# A nanobody against the strand edge and helix of a Thermaceae nuclease domain

The surface covered by this nanobody consisted of an exposed strand near the target's N-terminus and the helix beside it, with hydrophobic side chains between them and charged ones around the rim. The target was a Phage-Barnase-EndoU-ColicinE5/D-RelE like nuclease 3 domain-containing protein from Thermaceae, possibly just one domain of it. All structures and binding effects here were computed, not measured in a laboratory.

Target sequence: MKLRSSLAIQDKIRQKHQVRLYEVAEAIRDPRRYTRRVEIEAEGTVYIIVGKTKSGRLLRVVYIAKKNGNWLKTALDAYPRDRKMYNRK

Starting nanobody: QVQLVESGGGLVQAGGSLRLSCAASGSISSIREMGWYRQAPGKQRELVAVIVKDIILNYADSVEGRSTISSDNAKNTVYLQLSSLKPEDTAVYYCNAQIPTRGNPNSSIAYWGQGTQVTVSS

Backbone model:
Amino acid sequence: MKLRSSLAIQDKIRQKHQVRLYEVAEAIRDPRRYTRRVEIEAEGTVYIIVGKTKSGRLLRVVYIAKKNGNWLKTALDAYPRDRKMYNRK
Amino acid sequence: QVQLVESGGGLVQAGGSLRLSCAASGSISSIREMGWYRQAPGKQRELVAVIVKDIILNYADSVEGRSTISSDNAKNTVYLQLSSLKPEDTAVYYCNAQIPTRGNPNSSIAYWGQGTQVTVSS
């Protein structure tokens, strides 16, 4: 899976959430990650990945699937309910 | 502990294309991201493109649509394909790698290549 980003998104997630792009990449590759799909009327299909970085940080990664690729929208620390879902067996 | 060697620069006419290469050696398994920056005379060094773990591609607006960053993990090499070149793309292009600081994984140390000159004539 390839993910497209921009300088604006990179700056936003770093400043607002202290998330680095390498952490996003690690979370996406987590074998235990879970993915949720959400349909949004004006946006189309939005995907949420909840996965761990190599340091054990649990991230919520949001991207939009478009015809020309997958575009990172945001990434932040997982919400408590994301952690519950991630920990379920 | 990472060495970066750029190649592929040169003189090209406007509208032409170049492929820059950056070969990495040394302690490369800890590299978090690799990318290309450029610096024109009298200007600040600016980001061109970054590739993160072969998953995330990030481009500066100034080269969006005219550049492609890619990697060949077998060769530990990152490529920057530049097309539709303009005189304002004239600059020294630098390869960059970011590695975690020893003892503090929250900070990175940057390694730079020596640079390769790209000159675009009209």

Numbering is sequential along each chain and follows no antibody scheme. In the starting model, the binder's CDR2 paired with the backbone of target Leu3 and Ser5. Every replacement was made in the binder, and each variant was compared with the parent sequence, meaning the best design up to that point.

## CDR2 between strand and helix

Ile56→Val shortened a side chain nestled among target Leu3, Leu21, Val24 and Ala25. The prediction flagged a large possible loss of affinity, and the variant was dropped. It could not be placed reliably on the target, so poorer filling of this hydrophobic pocket was only a tentative explanation.

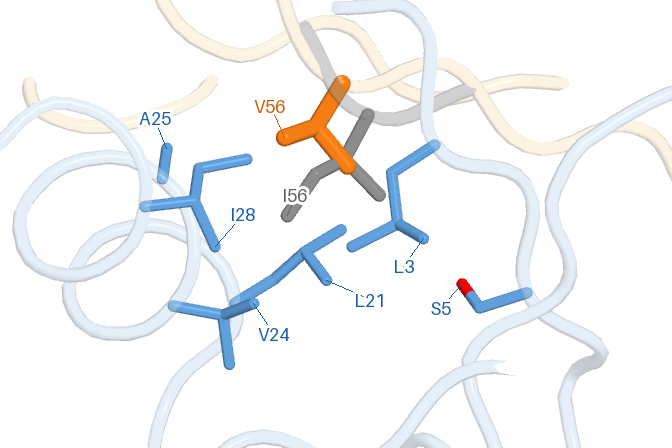
Ile56→Val, with the old side chain in gray, the new one in orange and target residues, including Leu3, Leu21, Val24 and Ala25, in blue. Only one of the repeated predictions is pictured each time, with dashes for its possible hydrogen bonds; some don't hold up in repeat predictions, and the text doesn't count them.

Leu57→Ile altered a residue that paired with the backbone of target Leu3 and Ser5 and lay against Arg4. According to the prediction, this variant bound better, and it became the parent sequence. Ile57 kept those contacts, while binder Lys53 and Asn58 lost some packing. The contacts did not explain the gain, though β-branched isoleucine may have favored the strand conformation.

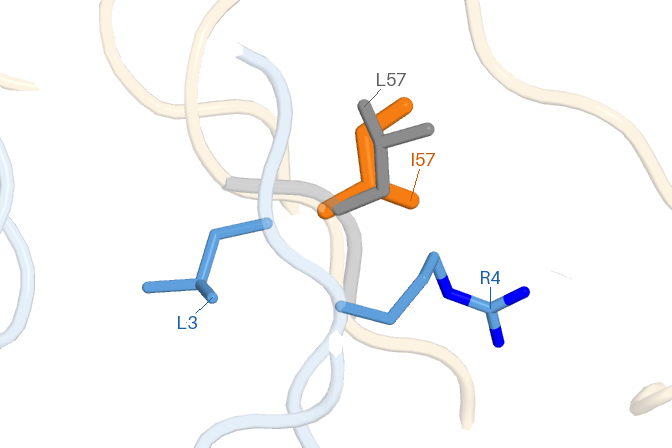
Leu57→Ile beside target Leu3 and Arg4.

Ile56→Val was then made in the new parent sequence, where Ile56 filled the same pocket. With it, the binder was predicted to grip the target worse. Val56 reached target Leu21 and Ala25 but not Leu3 or Val24, suggesting a looser fit in this background.

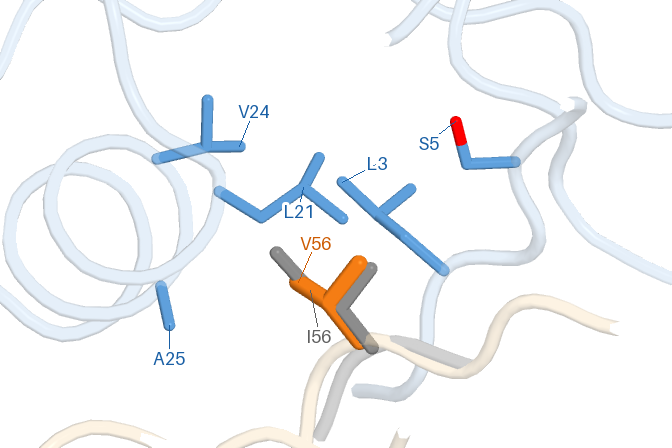
Ile56→Val among target Leu3, Ser5, Leu21, Val24 and Ala25.

Val50→Ile/Ile56→Val paired that pocket replacement with one at a position lacking any stable target contact. The pair drew a flag for a predicted loss of affinity. Ile50 only grazed target Gln10, and Val56 again missed Leu3 and Val24, so the added bulk apparently did not compensate.

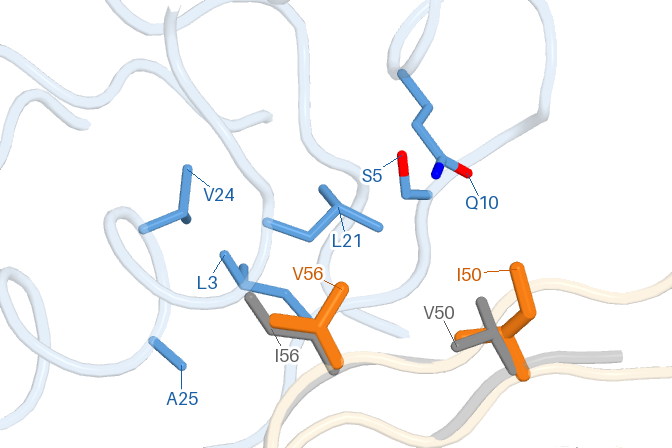
Val50→Ile/Ile56→Val near target Leu3, Gln10, Leu21, Val24 and Ala25.

Lys53→Leu replaced a charged residue that had no lasting contact in the parent sequence. The variant was computed to bind better and was carried forward. Leu53 rested on target Ala25, and its backbone hydrogen-bonded to Arg29. A nonpolar side chain probably suited this helix face. Binder Arg32 also traded a hydrogen bond to target Tyr22 for a salt bridge with Glu26, while binder Pro100 and Ser108 reached target Tyr22 and Arg20, respectively.

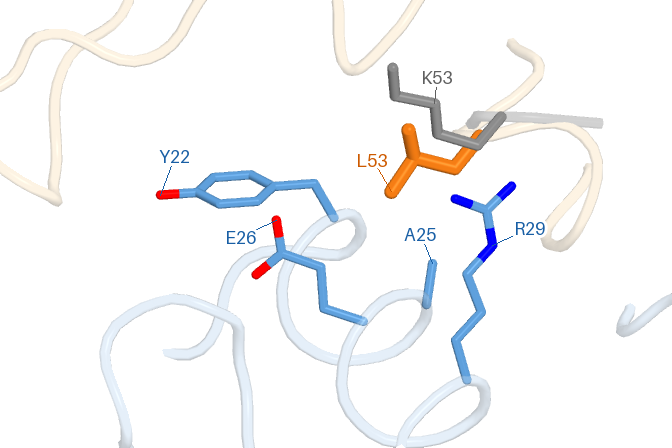
Lys53→Leu beside target Tyr22, Ala25, Glu26 and Arg29.

Ile56→Pro changed the residue seated among target Leu3, Leu21, Val24 and Ala25. With proline, the modelled grip was far worse. No reliable binding arrangement emerged. Proline lacks an amide hydrogen and restricts the backbone, so it may have distorted the pairing strand.

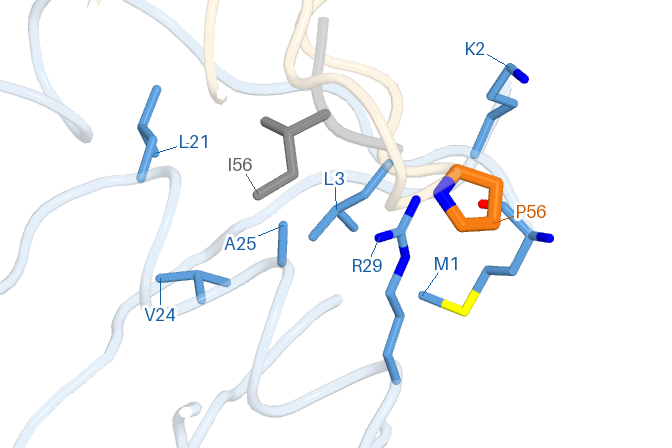
Ile56→Pro laid onto the parent sequence's pose, near target Leu3, Leu21, Val24 and Ala25.

## The charged rim

Ile57→Arg put a charge on the strand residue that paired with target Leu3 and Ser5 and leaned on Arg4. It was flagged as making little difference to predicted affinity, and Ile57 stayed. Arg57 lost the Arg4 packing and approached the like charge of target Lys2, but kept the backbone pairing, which probably mattered more.

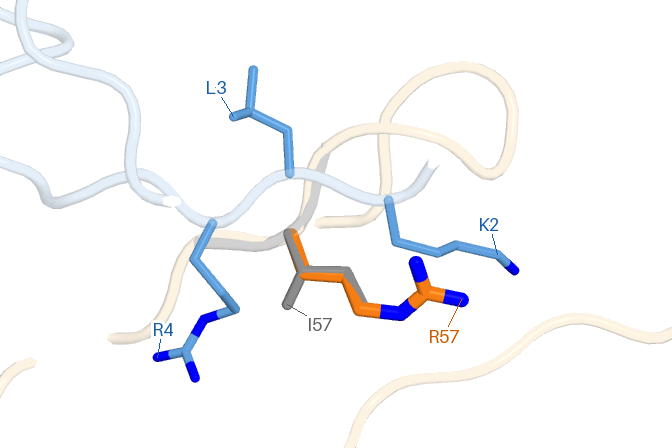
Ile57→Arg beside target Lys2, Leu3 and Arg4.

Asp54→Thr/Ser108→Arg changed two polar contacts: Asp54 made a salt bridge and a backbone hydrogen bond with target Lys2, and Ser108 hydrogen-bonded to target Arg20. According to the prediction, the variant bound worse than the parent sequence. Thr54 kept only the backbone bond, and Arg108 found no steady partner, perhaps being repelled by Arg20. Neither replacement could be blamed alone.

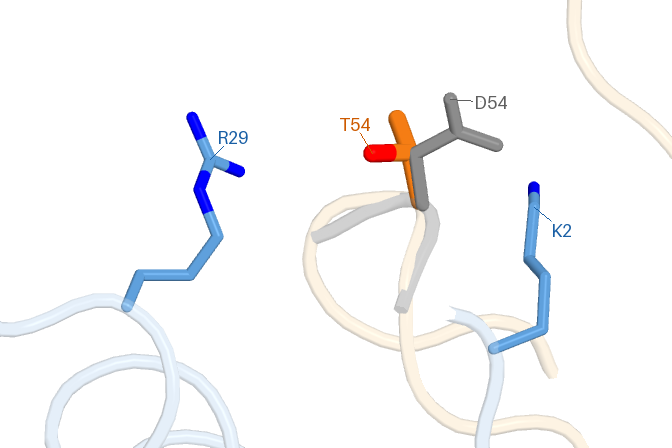
Asp54→Thr near target Lys2 and Arg29.

Tyr59→Phe removed the hydroxyl from a ring lying against target Arg4. With it, the binder was expected to hold about as well, and tyrosine was retained. Phe59 made the same contact, suggesting that the hydroxyl contributed little.

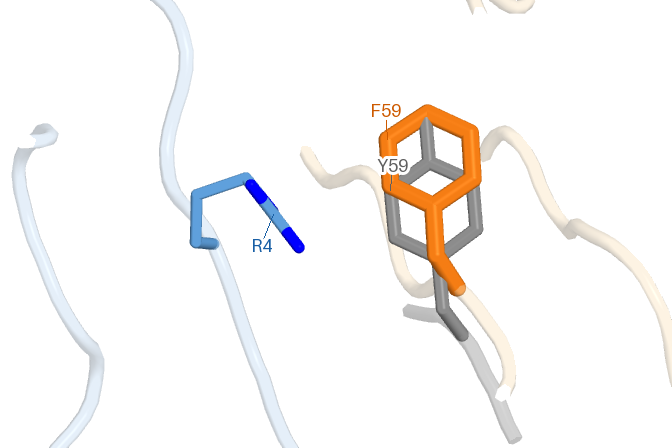
Tyr59→Phe beside target Arg4.

Arg32→Phe/Tyr59→Val replaced both the CDR1 arginine, which touched target Tyr22 and bridged to Glu26, and the ring on target Arg4. The calculation flagged a large possible loss of affinity. Phe32 still met Tyr22 but could not form the salt bridge, and Val59 left Arg4 and only brushed target Ser5. Binder Ile57, Pro100 and Ser108 also lost contacts, so the cost may have been spread over several sites.

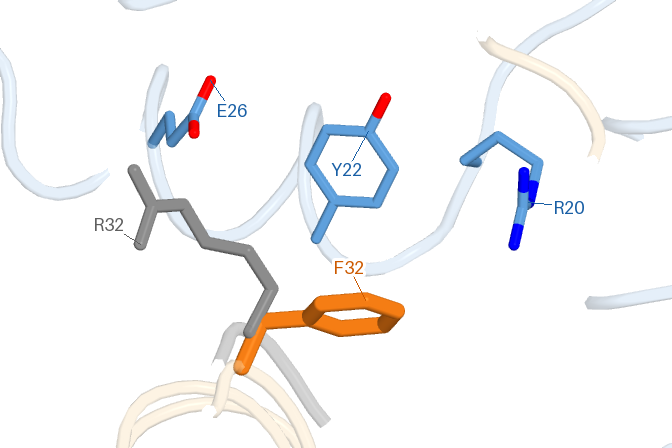
Arg32→Phe near target Arg20, Tyr22 and Glu26.

## The turn and far end of CDR2

Ile55→Asn introduced a polar group where the binder paired with target Leu3 and covered Ala25, Ile28 and Arg29. The variant was predicted to bind worse. Asn55 kept those contacts and added hydrogen bonds to target Arg29 and the Met1 backbone, while binder Ile56 lost touch with target Leu3. The new bonds probably did not repay the cost of stripping water from an amide.

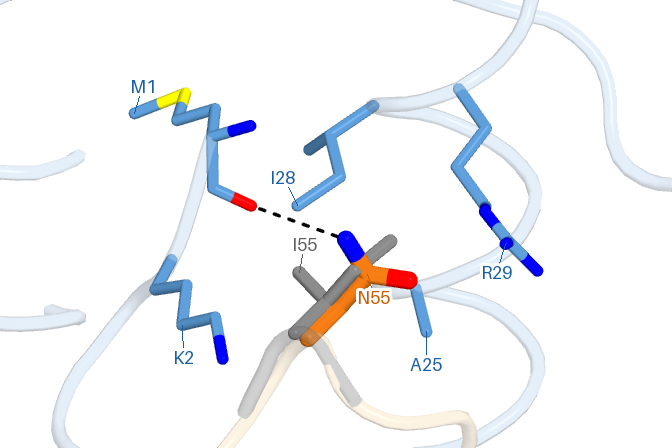
Ile55→Asn among target Met1, Ala25, Ile28 and Arg29.

Tyr59→Glu exchanged the ring on target Arg4 for an acid. With glutamate, the computed grip was about the same, and the parent sequence stood. Glu59 formed a salt bridge with Arg4 as binder Glu64 lost its own, so one ion pair seemingly replaced another. Binder Ile57 also lost its packing on Arg4, and Ser108 its bond to target Arg20.

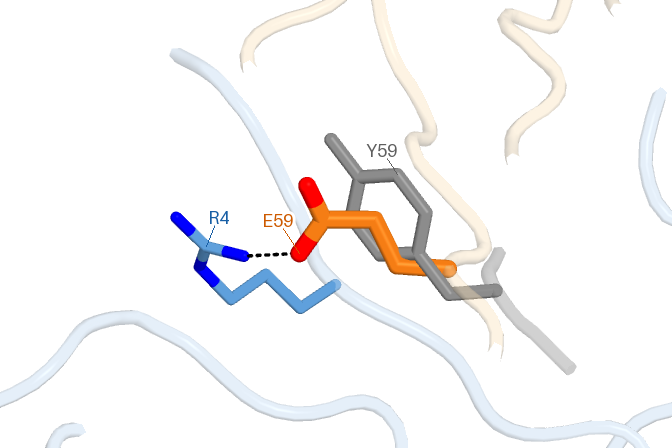
Tyr59→Glu beside target Arg4.

Leu53→Ser shrank the residue that covered target Ala25 and bonded through its backbone to Arg29. This raised a flag for lower predicted affinity. Ser53 scarcely reached either residue, which supported the idea that this position benefited from nonpolar bulk.

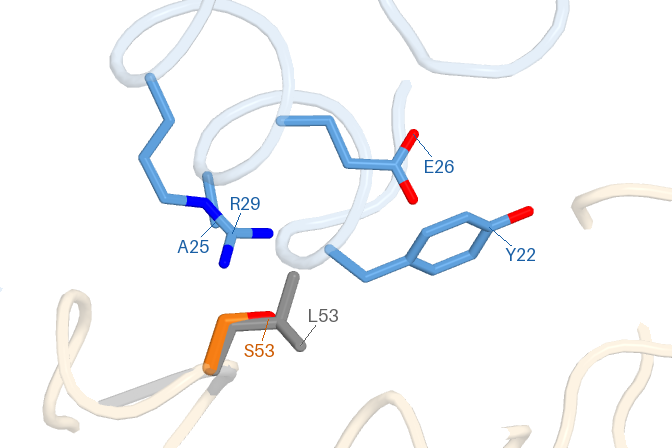
Leu53→Ser near target Tyr22, Ala25, Glu26 and Arg29.

Asp54→Gly removed the side chain that formed a salt bridge with target Lys2. According to the prediction, the variant bound much like the parent sequence, which was kept. Gly54 preserved the backbone bond to Lys2, and binder Ile57 gained one to target Arg4. The salt bridge thus looked dispensable, at least with glycine in the turn.

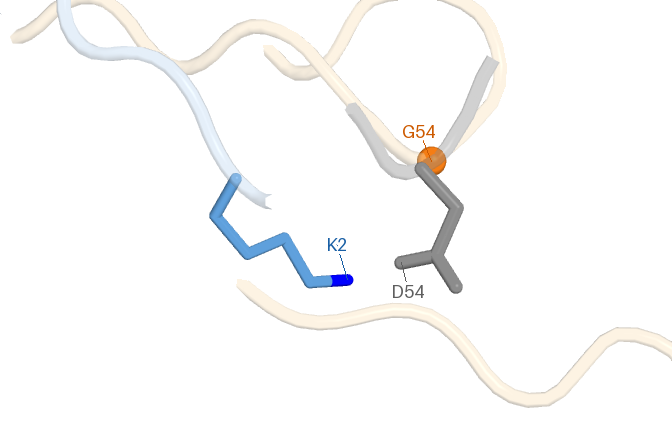
Asp54→Gly beside target Lys2.

Val52→Tyr/Leu53→Val enlarged the residue against target Leu21 and Tyr22 and shortened its neighbor on Ala25 and Arg29. With both, the binder was predicted to grip far worse. The model gave no dependable placement. Tyrosine may have crowded the helix, but the two effects were not separated.

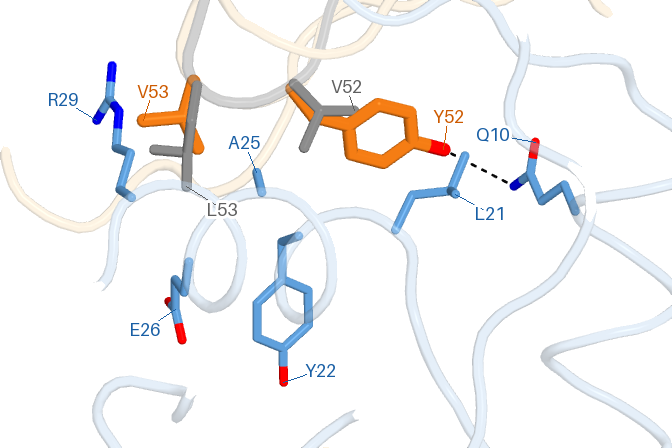
Val52→Tyr/Leu53→Val near target Leu21, Tyr22, Ala25 and Arg29.

## The CDR2 strand and the CDR3 loop

Asn58→Val replaced an amide that touched target Ser6 and hydrogen-bonded to Gln10. The prediction flagged a possible gain in affinity, and the variant became the parent sequence. Val58 lay against target Ser5 and Leu7 instead. Nonpolar contact and valine's preference for strands plausibly outweighed the lost bond.

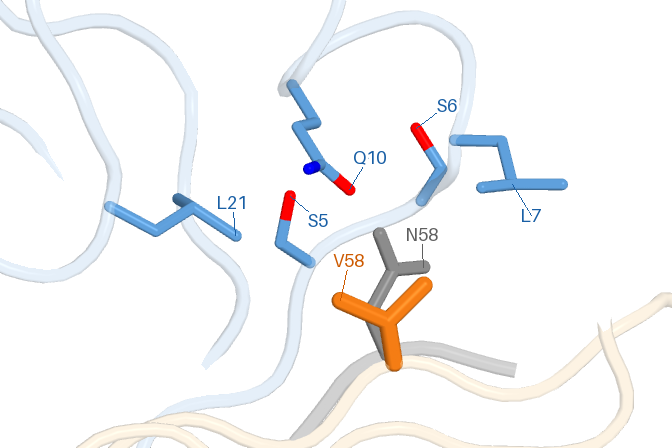
Asn58→Val among target Ser5, Ser6, Leu7 and Gln10.

Ile56→Val/Asn106→Arg changed the pocket residue together with a CDR3 residue that made a backbone hydrogen bond with target Arg14. The variant was computed to bind better, and both replacements were kept. Val56 now touched all four pocket residues. Arg106 formed a salt bridge with target Glu23 and backbone-mediated hydrogen bonds with Gln18 and Arg20, despite the nearby positive charges of target Arg20 and Arg57. Binder Arg32 lost its salt bridge, and Pro100 and Pro105 each lost a contact. Given valine's earlier results, Arg106 was the likelier source of the gain, but it was never tested alone and the background had changed.

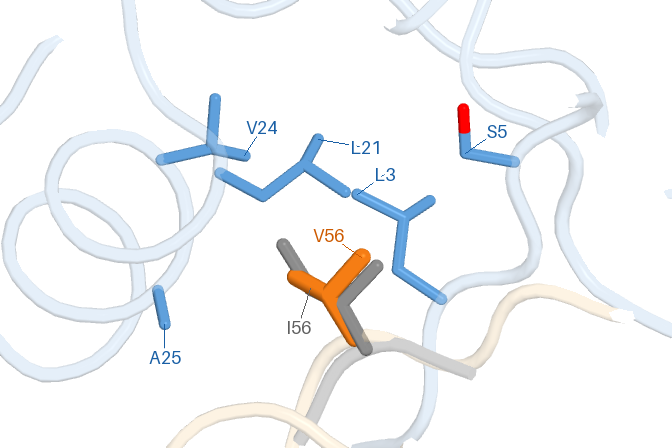
Ile56→Val among target Leu3, Ser5, Leu21, Val24 and Ala25.

Ile55→Val trimmed the residue that paired with target Leu3 and covered Ala25, Ile28 and Arg29. With valine, the modelled grip was about the same, and Ile55 stayed. All those contacts persisted, and binder Leu53 added one with target Glu26, so a smaller nonpolar side chain appeared sufficient.

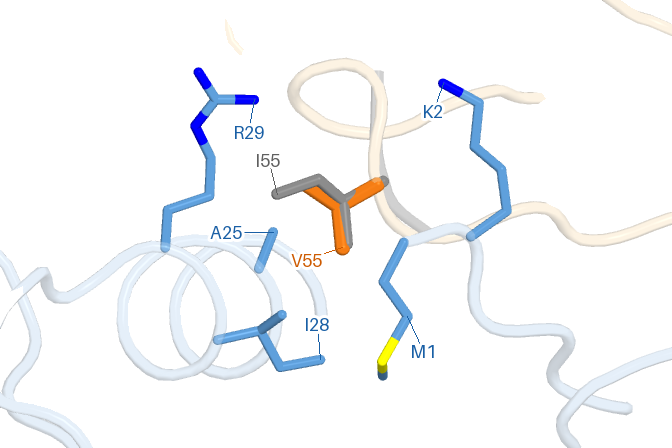
Ile55→Val near target Ala25, Ile28 and Arg29.

## The whole interface

The best design carried Lys53→Leu/Ile56→Val/Leu57→Ile/Asn58→Val/Asn106→Arg. It was predicted to bind far better than the starting nanobody, and its interface was modelled with confidence.

Final nanobody: QVQLVESGGGLVQAGGSLRLSCAASGSISSIREMGWYRQAPGKQRELVAVIVLDIVIVYADSVEGRSTISSDNAKNTVYLQLSSLKPEDTAVYYCNAQIPTRGNPRSSIAYWGQGTQVTVSS

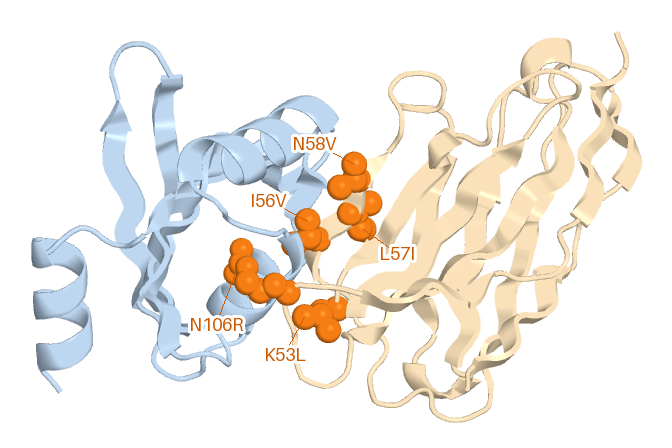
The final complex, with the target in pale blue, the binder in pale orange and side chains that differ from the start as orange spheres.

The predictions favored a CDR2 strand that paired with target Leu3 and Ser5 through binder positions 55 and 57, with β-branched nonpolar side chains from 55 to 58. Against the helix they favored leucine at 53, alongside the original Val52 and Arg32. Position 56 filled the central pocket, where valine fared well only in a design that also carried Leu53, Val58 and an Arg106 reaching target Glu23. The rim was more permissive: binder position 54 accepted aspartate or glycine, and 59 accepted an aromatic ring or glutamate against target Arg4.

The predictions disfavored proline at 56 and small polar residues at 53 or 55. They also went against Val52→Tyr/Leu53→Val, Arg32→Phe/Tyr59→Val and Asp54→Thr/Ser108→Arg, although the responsible member of each pair remained unresolved.